A binder for this site on a thioredoxin family protein from Candidatus Lokiarchaeota faces a mixed chemical problem. Positively charged side chains lie close to aromatic and aliphatic ones, and loops present polar backbone groups. Covering such a surface displaces water, so the binder must match its shape while compensating the polar groups it buries.

Target sequence: MDQTNEKLKVDIYVPLDACACEWDKFINRVFETLTPYLNFIDYNTKNLNSEEAYNLNLHGKCVVIEGKKVISASYLLKNEITNILKEKGLI

Starting design, a 91-residue helical minibinder: SRAFEEFRESNLGSPDATEETRRIAREALRLLAEEGERLRRRPGLSRAERLELIFRGASRRLRRLARREGWDEEDASEIVNLALHIIFIAQ

Backbone model:
């Protein structure tokens, strides 16, 4: 049963326990970029100040795609997302 | 070095990069190098502590420069994070 319309896993790491003013522009830019592709994306917002982030060696707000690719500059995210979705034949 | 070229290609080669983000990236590299040299001989620092100080110093200085130049401060923050990851962490 190959009904897994496998969505691209996108984790958004921000310091949730800090003032939202430190990360709100970043997360808004990330969501704005992801919005046209949300049918193909499974996203989660995660705390940068967490053991998970430490184990991934994350040191600043960023997006992690498929647990592997780290993107910290929101303006570079669209190109990365669209390239991956094209490779998967979804766009 | 190779890391510096990778950072340059990620930022300067992206179709989403602008003249402003390229200027910010060049200044980020300069500030990271200056902070790295300043802290190179500081005894008593682990590698992680040294990177944290380099990152914080460069980020603070770049944000101040961005305010003076009228650059987008969020872009500046994100670009320093990208440079830190590529140049210092991914090695």
């Amino acid at each position: 049963m190959d009904q897994t319309n496998e969505k691209l896993k996108v984790d958004i790491y921000v310091p949730l326990d800090a003032c939202a003013c430190e990360w709100d522009k970043f997360i808004n830019r990330v969501f704005e970029t992801l919005t046209p592709y949300l049918n193909f994306i499974d996203y989660n917002t995660k705390n940068l100040n967490s053991e998970e982030a430490y184990n991934l060696n994350l040191h600043g707000k960023c997006v992690v795609i498929e647990g592997k690719k780290v993107i910290s500059a929101s303006y570079l995210l669209k190109n990365e997302i669209t390239n991956i979705l094209k490779e998967k034949g979804l766009i | 070095s190779r890391a510096f070229e990778e950072f340059r290609e990620s930022n300067l080669g992206s179709p989403d990069a602008t003249e402003e983000t390229r200027r910010i990236a060049r200044e980020a590299l300069r500030l990271l190098a200056e902070e790295g040299e300043r802290l190179r001989r500081r005894p008593g620092l682990s590698r992680a502590e040294r990177l944290e100080l380099i990152f914080r110093g460069a980020s603070r200085r770049l944000r101040r420069l961005a305010r003076r130049e009228g650059w987008d401060e969020e872009d500046a923050s994100e670009i320093v994070n990208l440079a830190l990851h590529i140049i210092f962490i991914a090695q």

All structures and binding effects described here, however plausible, are computed rather than measured. Each variant is made from the working design, the best so far, and compared with it. Changes always refer to binder residues.

## Variant 1: L84F

L84, in the binder's fourth helix, only grazes target H59. Per the model, binding after L84F improves on the starting design. The phenylalanine rests against H59, and binder F55 now meets target H59 and G60. Binder E78 gains a salt bridge to target R29, while binder P15 loses contact with target N79. The larger ring probably covers the histidine better than leucine can. L84F is carried forward.

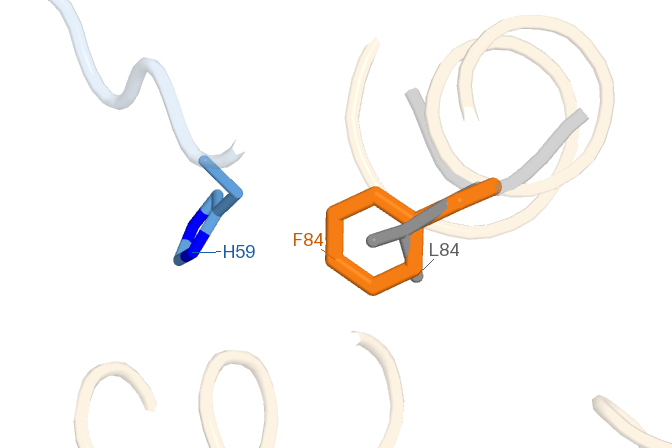
L84F beside target H59, with the old side chain in gray, the new one in orange and target residues in blue. In every panel, a dashed line is a polar contact in that particular model; only those that persist from model to model count as bonds in the text.

## Variant 2: E74R/I79M

In helix 4, E74 lies against target K25, F26 and R29 and forms a salt bridge with target K61, while I79 contacts target Y75. Incorporating E74R/I79M is predicted to reduce affinity sharply. No reliable bound arrangement emerges. An arginine among positive charges is a likely cause, although the methionine may contribute.

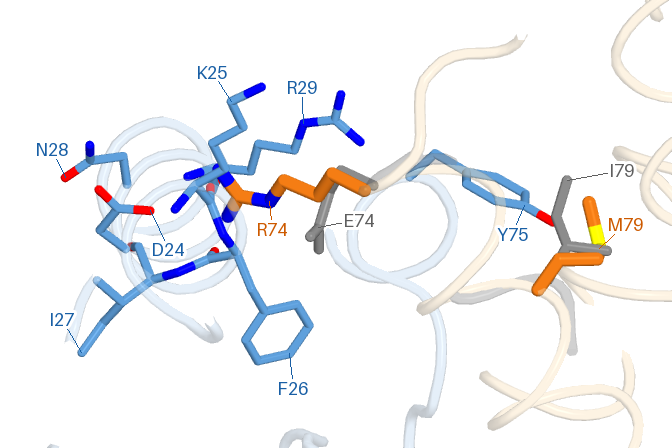
E74R/I79M overlaid on the working design's pose, near target K25, F26, R29 and Y75.

## Variant 3: N11L/F55K

In the working design, N11 of helix 1 brushes target L76, and F55 of helix 3 sits against target H59 and G60. Carrying N11L/F55K, the modelled complex appears far more stable. The backbone of L11 hydrogen-bonds to target Y75, and K55 keeps contact with H59 while hydrogen-bonding to its backbone. Binder N81 loses its contacts with target G60, K61 and S72.

Leucine may suit its nonpolar neighbours, and lysine offers the target loop a flexible hydrogen-bond donor, but neither can be credited separately. Both join L84F in the working design.

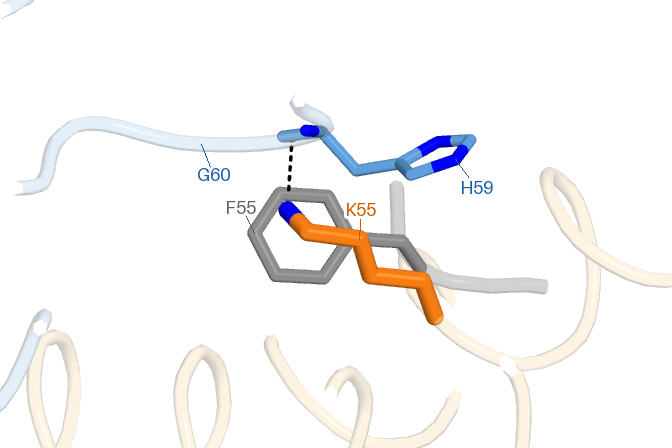
F55K with target H59 and G60.

## Variant 4: E5A

E5, in helix 1, has no lasting contact with the target. If E5A is engineered into this binder, the target is expected to find it an essentially unchanged partner. Alanine makes no steady contact either, presumably because the position lies outside the interface. The change is not kept.

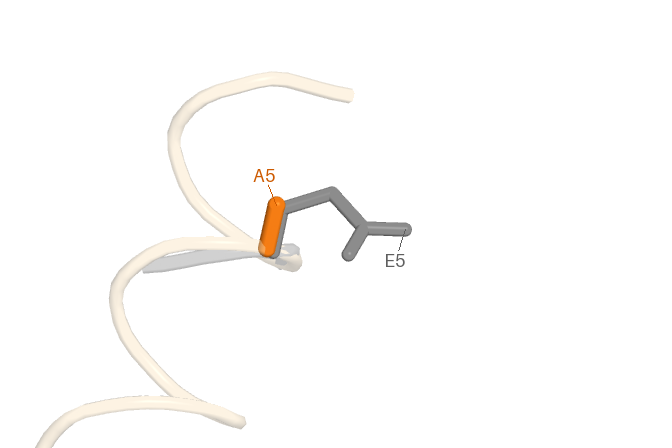
E5A, with no target residue near enough to be drawn.

## Variant 5: T21L/E74Q

T21, in helix 2, touches target Y75, and E74 pairs with target K61 beside K25, F26 and R29. There is reason to expect that T21L/E74Q makes binding much weaker. The binder can no longer be placed with confidence. Glutamine keeps roughly the shape of glutamate without its charge, suggesting a lost attraction, though leucine could also crowd Y75.

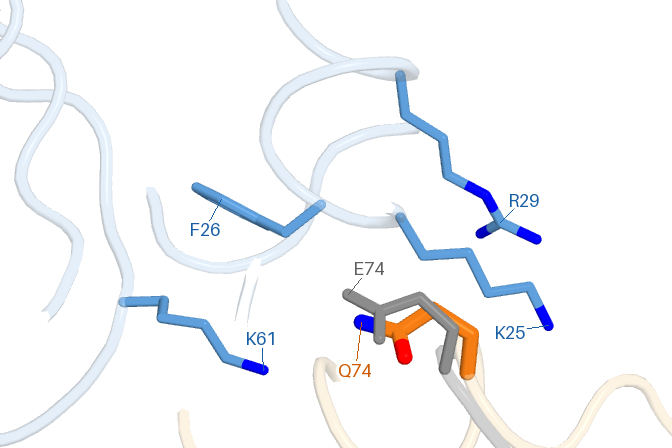
E74Q among target K25, F26, R29 and K61.

## Variant 6: I89R

I89, near the end of helix 4, rests against target N57 and H59. Per the model, binding after I89R falls steeply, leaving no trustworthy structure to inspect. A long, charged arginine probably cannot reproduce the fit of a compact, branched hydrocarbon against this loop.

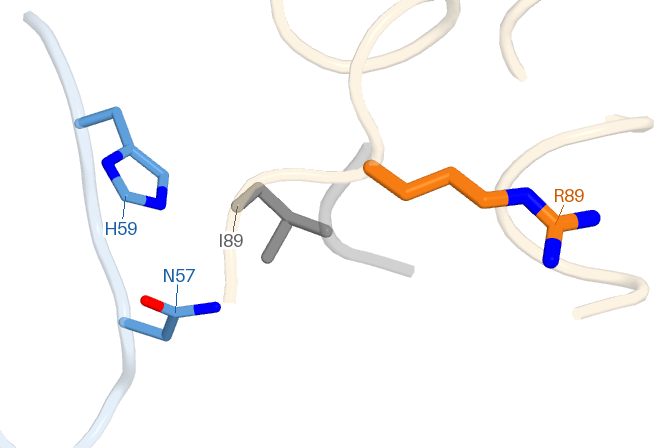
I89R with target N57 and H59.

## Variant 7: D16L

D16, in a binder loop, makes only glancing contact with target Y75 and N79. Incorporating D16L is predicted to reduce affinity greatly, and the bound geometry becomes uncertain. Such light contacts do not explain the loss. Aspartate might help shape its own loop, a role it often plays in proteins.

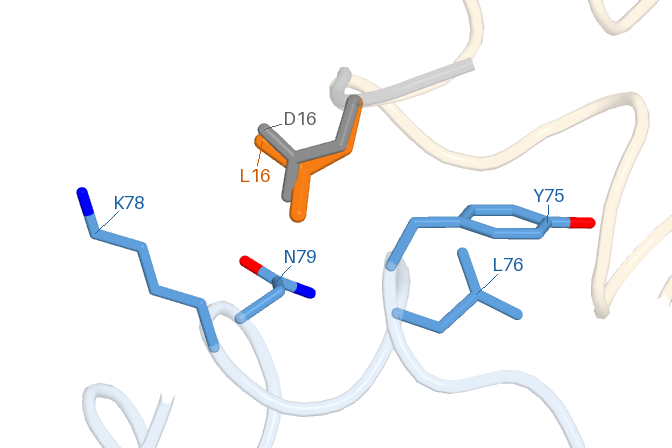
D16L near target Y75, L76, K78 and N79.

## Variant 8: D16M/I79F

Loop residue D16 skims target Y75 and N79, while I79 of helix 4 leans on that same tyrosine. Carrying D16M/I79F, the modelled complex appears far less stable and has no dependable arrangement. Losing the aspartate could be enough, as D16L suggests, so the effect of the bulkier phenylalanine remains unknown.

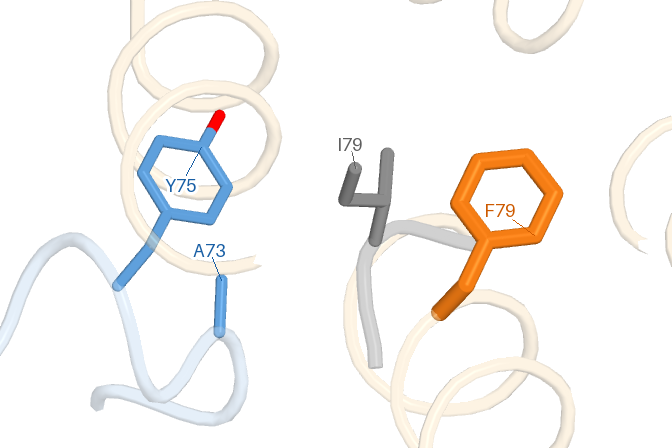
I79F overlaid on the working design's pose, beside target A73 and Y75.

## Variant 9: P15I/E74F

Loop residue P15 lightly touches target N79, and E74 faces target K25, F26, R29 and K61. With P15I/E74F engineered in, the target is expected to find the binder a much looser partner. The new contacts cannot be assigned. Phenylalanine cannot form the salt bridge to K61, and removing proline may loosen the binder's loop; either could matter.

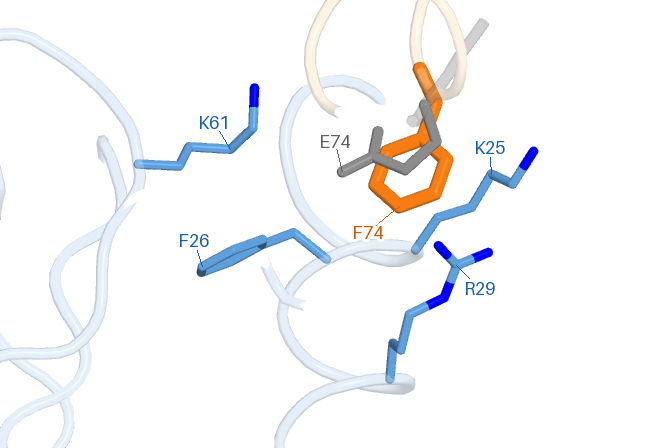
E74F among target K25, F26, R29 and K61.

## Variant 10: L11D/E74Q

L11 hydrogen-bonds through its backbone to target Y75, while E74 supplies the salt bridge to target K61. There is reason to expect much weaker binding with L11D/E74Q, for which no convincing complex is found. Every replacement of E74 so far removes its negative charge and accompanies a large predicted loss. That implicates the charge, although each comes with a second change.

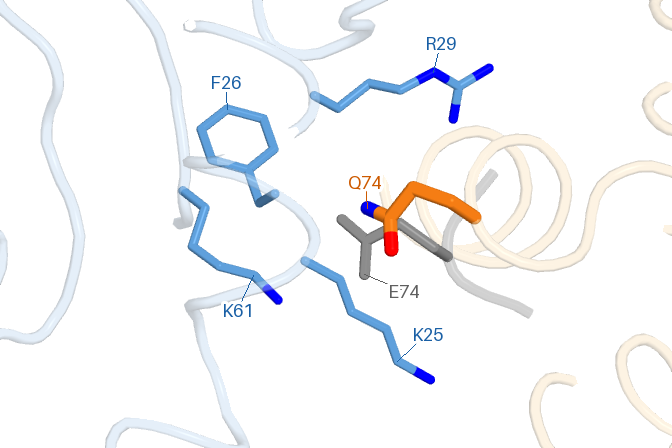
E74Q with target K25, F26, R29 and K61.

## Variant 11: E78V

E78, in helix 4, contacts target F26, A73 and S74. Its side chain hydrogen-bonds to the backbone and side chain of S74, and its own backbone bonds to target S72. Per the model, binding after E78V drops sharply, and the binder's placement is unresolved. The likely reason is that valine has neither the reach nor the oxygen atoms to engage S74.

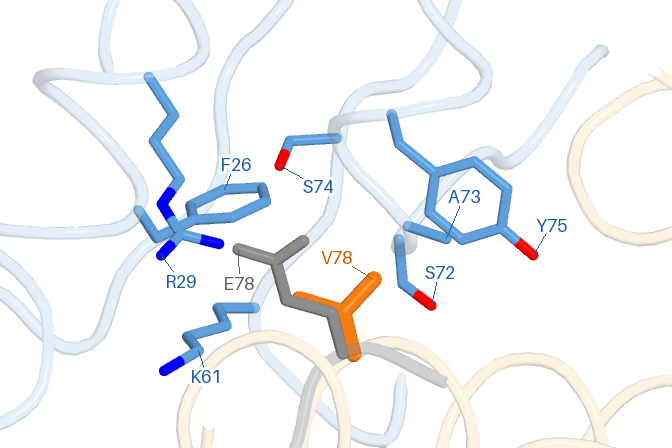
E78V overlaid on the working design's pose, near target F26, R29, S72, A73 and S74.

## Variant 12: D75A

D75, in helix 4, forms a salt bridge with target R29. Incorporating D75A is predicted to cost much of the affinity, with no reliable structure resulting. Alanine generally suits helices, so the missing charge pair is a likelier explanation than a damaged helix.

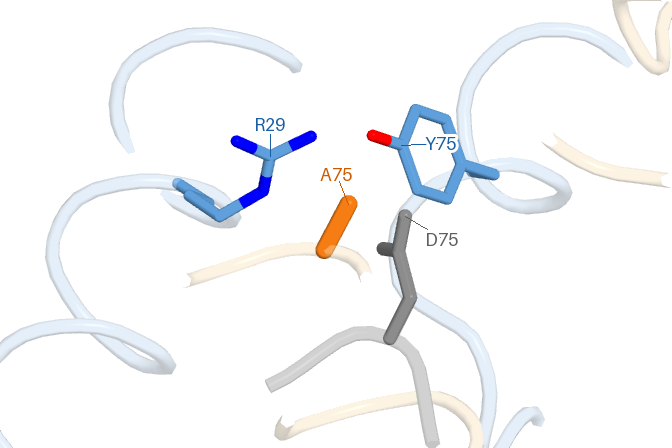
D75A with target R29 and Y75.

## Variant 13: I89Q

I89 provides a nonpolar surface for target N57 and H59. Carrying I89Q, the computed complex appears far less stable, and its contacts are uncertain. Glutamine is neutral, so charge alone cannot explain both this result and I89R. The position seems to need isoleucine's shape or hydrophobicity, even though its partners are polar.

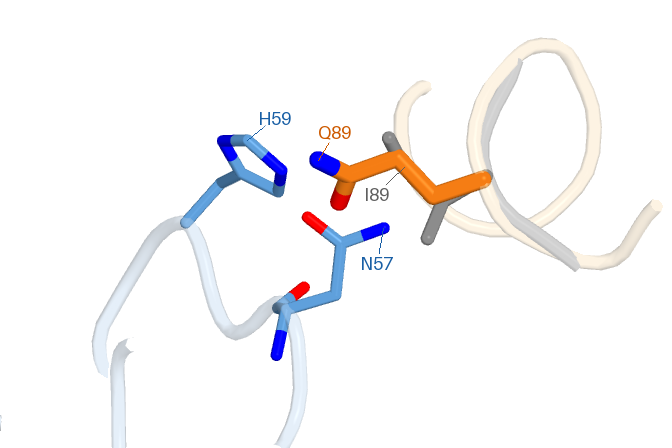
I89Q overlaid on the working design's pose, beside target N57 and H59.

## Variant 14: L82F/F84K

In helix 4, the backbone of L82 hydrogen-bonds to target S72, and F84 covers target H59. If L82F/F84K is introduced, the target is expected to find the binder a far looser partner.

F82 keeps the backbone bond and presses against target V70, I71, S72 and L76, while K84 still touches H59. Binder A17 and F88 gain contacts with target Y75 and H59, respectively. However, binder K55 loses its hold on H59, and binder E74 parts from target F26. The added contacts may come at the expense of better ones, and either change could be responsible.

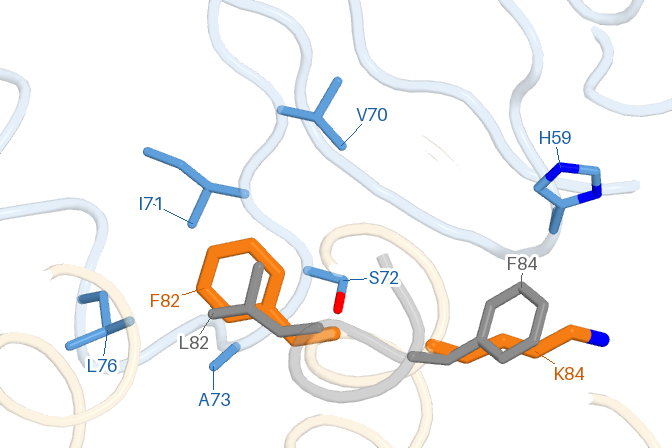
L82F/F84K with target H59, V70, I71, S72, A73 and L76.

## Variant 15: E78S

E78 lies against target F26 and A73 and hydrogen-bonds to target S72 and S74. There is reason to expect that E78S weakens binding greatly. No clear binding mode remains. Taken with E78V, this suggests that polarity alone is insufficient and that glutamate's length, charge or both are needed.

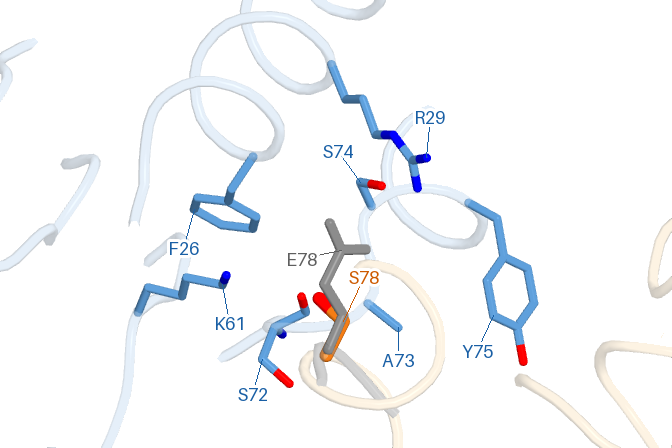
E78S overlaid on the working design's pose, near target F26, R29, S72, A73 and S74.

## Variant 16: S77Y

S77, in helix 4, just reaches target K61. Per the model, binding after S77Y declines steeply, and the binder has no well-defined position. Tyrosine may simply be too large: a residue that makes little contact can still occupy a tight space.

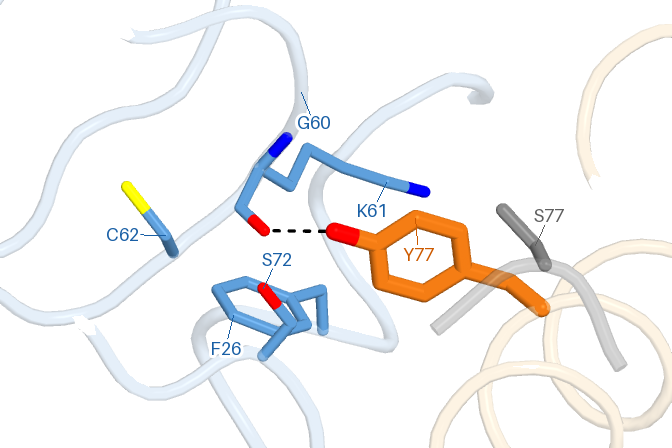
S77Y near target F26, G60, K61, C62 and S72.

## Variant 17: L82K/H85I

L82 bonds through its backbone to target S72, and H85, a helical turn along, rests on target V70. Incorporating L82K/H85I is predicted to lower affinity severely. The resulting geometry is too uncertain to interpret. Burying a lysine charge could be costly, as could replacing the histidine ring, and the two effects cannot be separated.

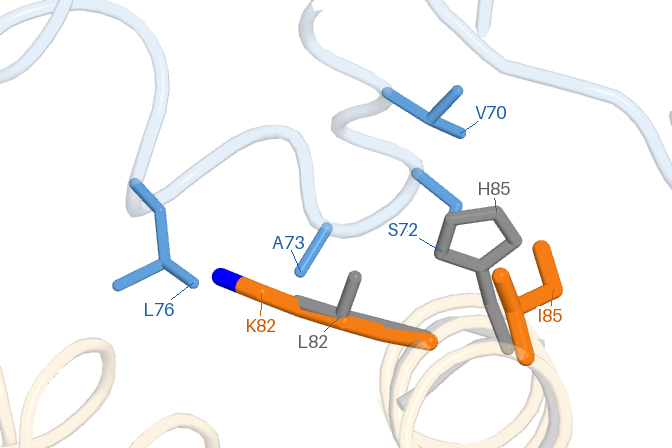
L82K/H85I overlaid on the working design's pose, with target V70, S72, A73 and L76.

## Variant 18: D72N

D72, in the loop before helix 4, forms a salt bridge with target R29. Carrying D72N, the modelled complex appears less stable. Asparagine still reaches R29, but through a hydrogen bond alone. Because the two side chains are similar in size, the loss probably reflects the missing charge.

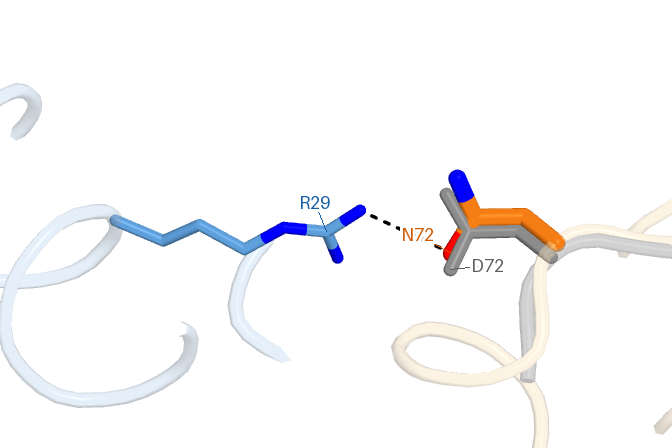
D72N with target R29.

## Variant 19: L82Q

The working design still carries N11L/F55K/L84F, and its L82 engages target S72 through a backbone hydrogen bond. If L82Q is engineered in, the target is expected to find the binder a much tighter partner.

Q82 hydrogen-bonds to the backbone of target V70, S72 and A73 and nestles against target I71, S72, A73 and L76. Binder L11 gains packing with target Y75 and L76, while binder E78 gives up its backbone bond to S72 and its packing with target S74. Glutamine's neutral amide can both donate and accept hydrogen bonds, so it probably satisfies backbone groups in a way that leucine, phenylalanine and lysine cannot. The change is kept.

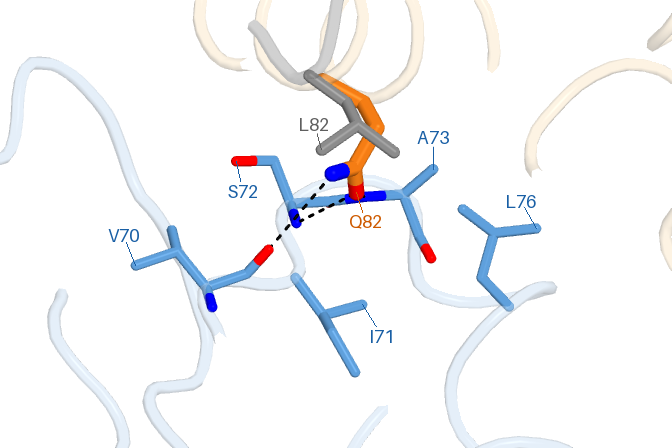
L82Q with target V70, I71, S72, A73 and L76.

## What the target wants from a binder

The best design overall is variant 19, which carries N11L/F55K/L82Q/L84F. It is predicted to bind far better than the starting design, with a confidently modelled interface.

Final sequence: SRAFEEFRESLLGSPDATEETRRIAREALRLLAEEGERLRRRPGLSRAERLELIKRGASRRLRRLARREGWDEEDASEIVNQAFHIIFIAQ

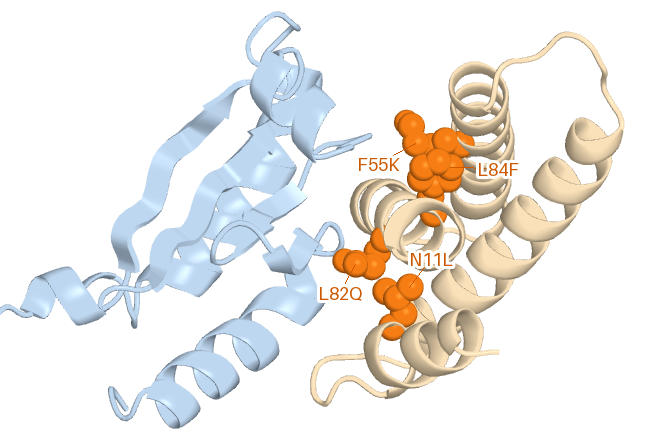
The whole final complex, with the target in pale blue, the binder in pale orange and side chains that differ from the start as orange spheres.

The predictions favor an interface carried mainly by binder helix 4 and the loop before it. One end should be acidic: binder D72, D75 and E78 pair with target R29, binder E74 pairs with target K61, and E78 also hydrogen-bonds to target S74. In the middle, glutamine at position 82 suits the target backbone from V70 to A73. Farther along, the favored side chains are an aromatic F84 against target H59 and a branched, nonpolar I89 against target N57 and H59, with binder H85 covering target V70. Outside this helix, binder L11 and K55 are favored as a pair, the leucine meeting target Y75 and L76 and the lysine reaching the backbone of target H59.

The predictions argue against removing the interface acids, making binder position 89 polar, putting a bulky ring at position 77 or replacing binder D16 with a hydrophobic residue. They favor side chains matched to the local charge, space and hydrogen-bonding needs over those that merely touch more of the target.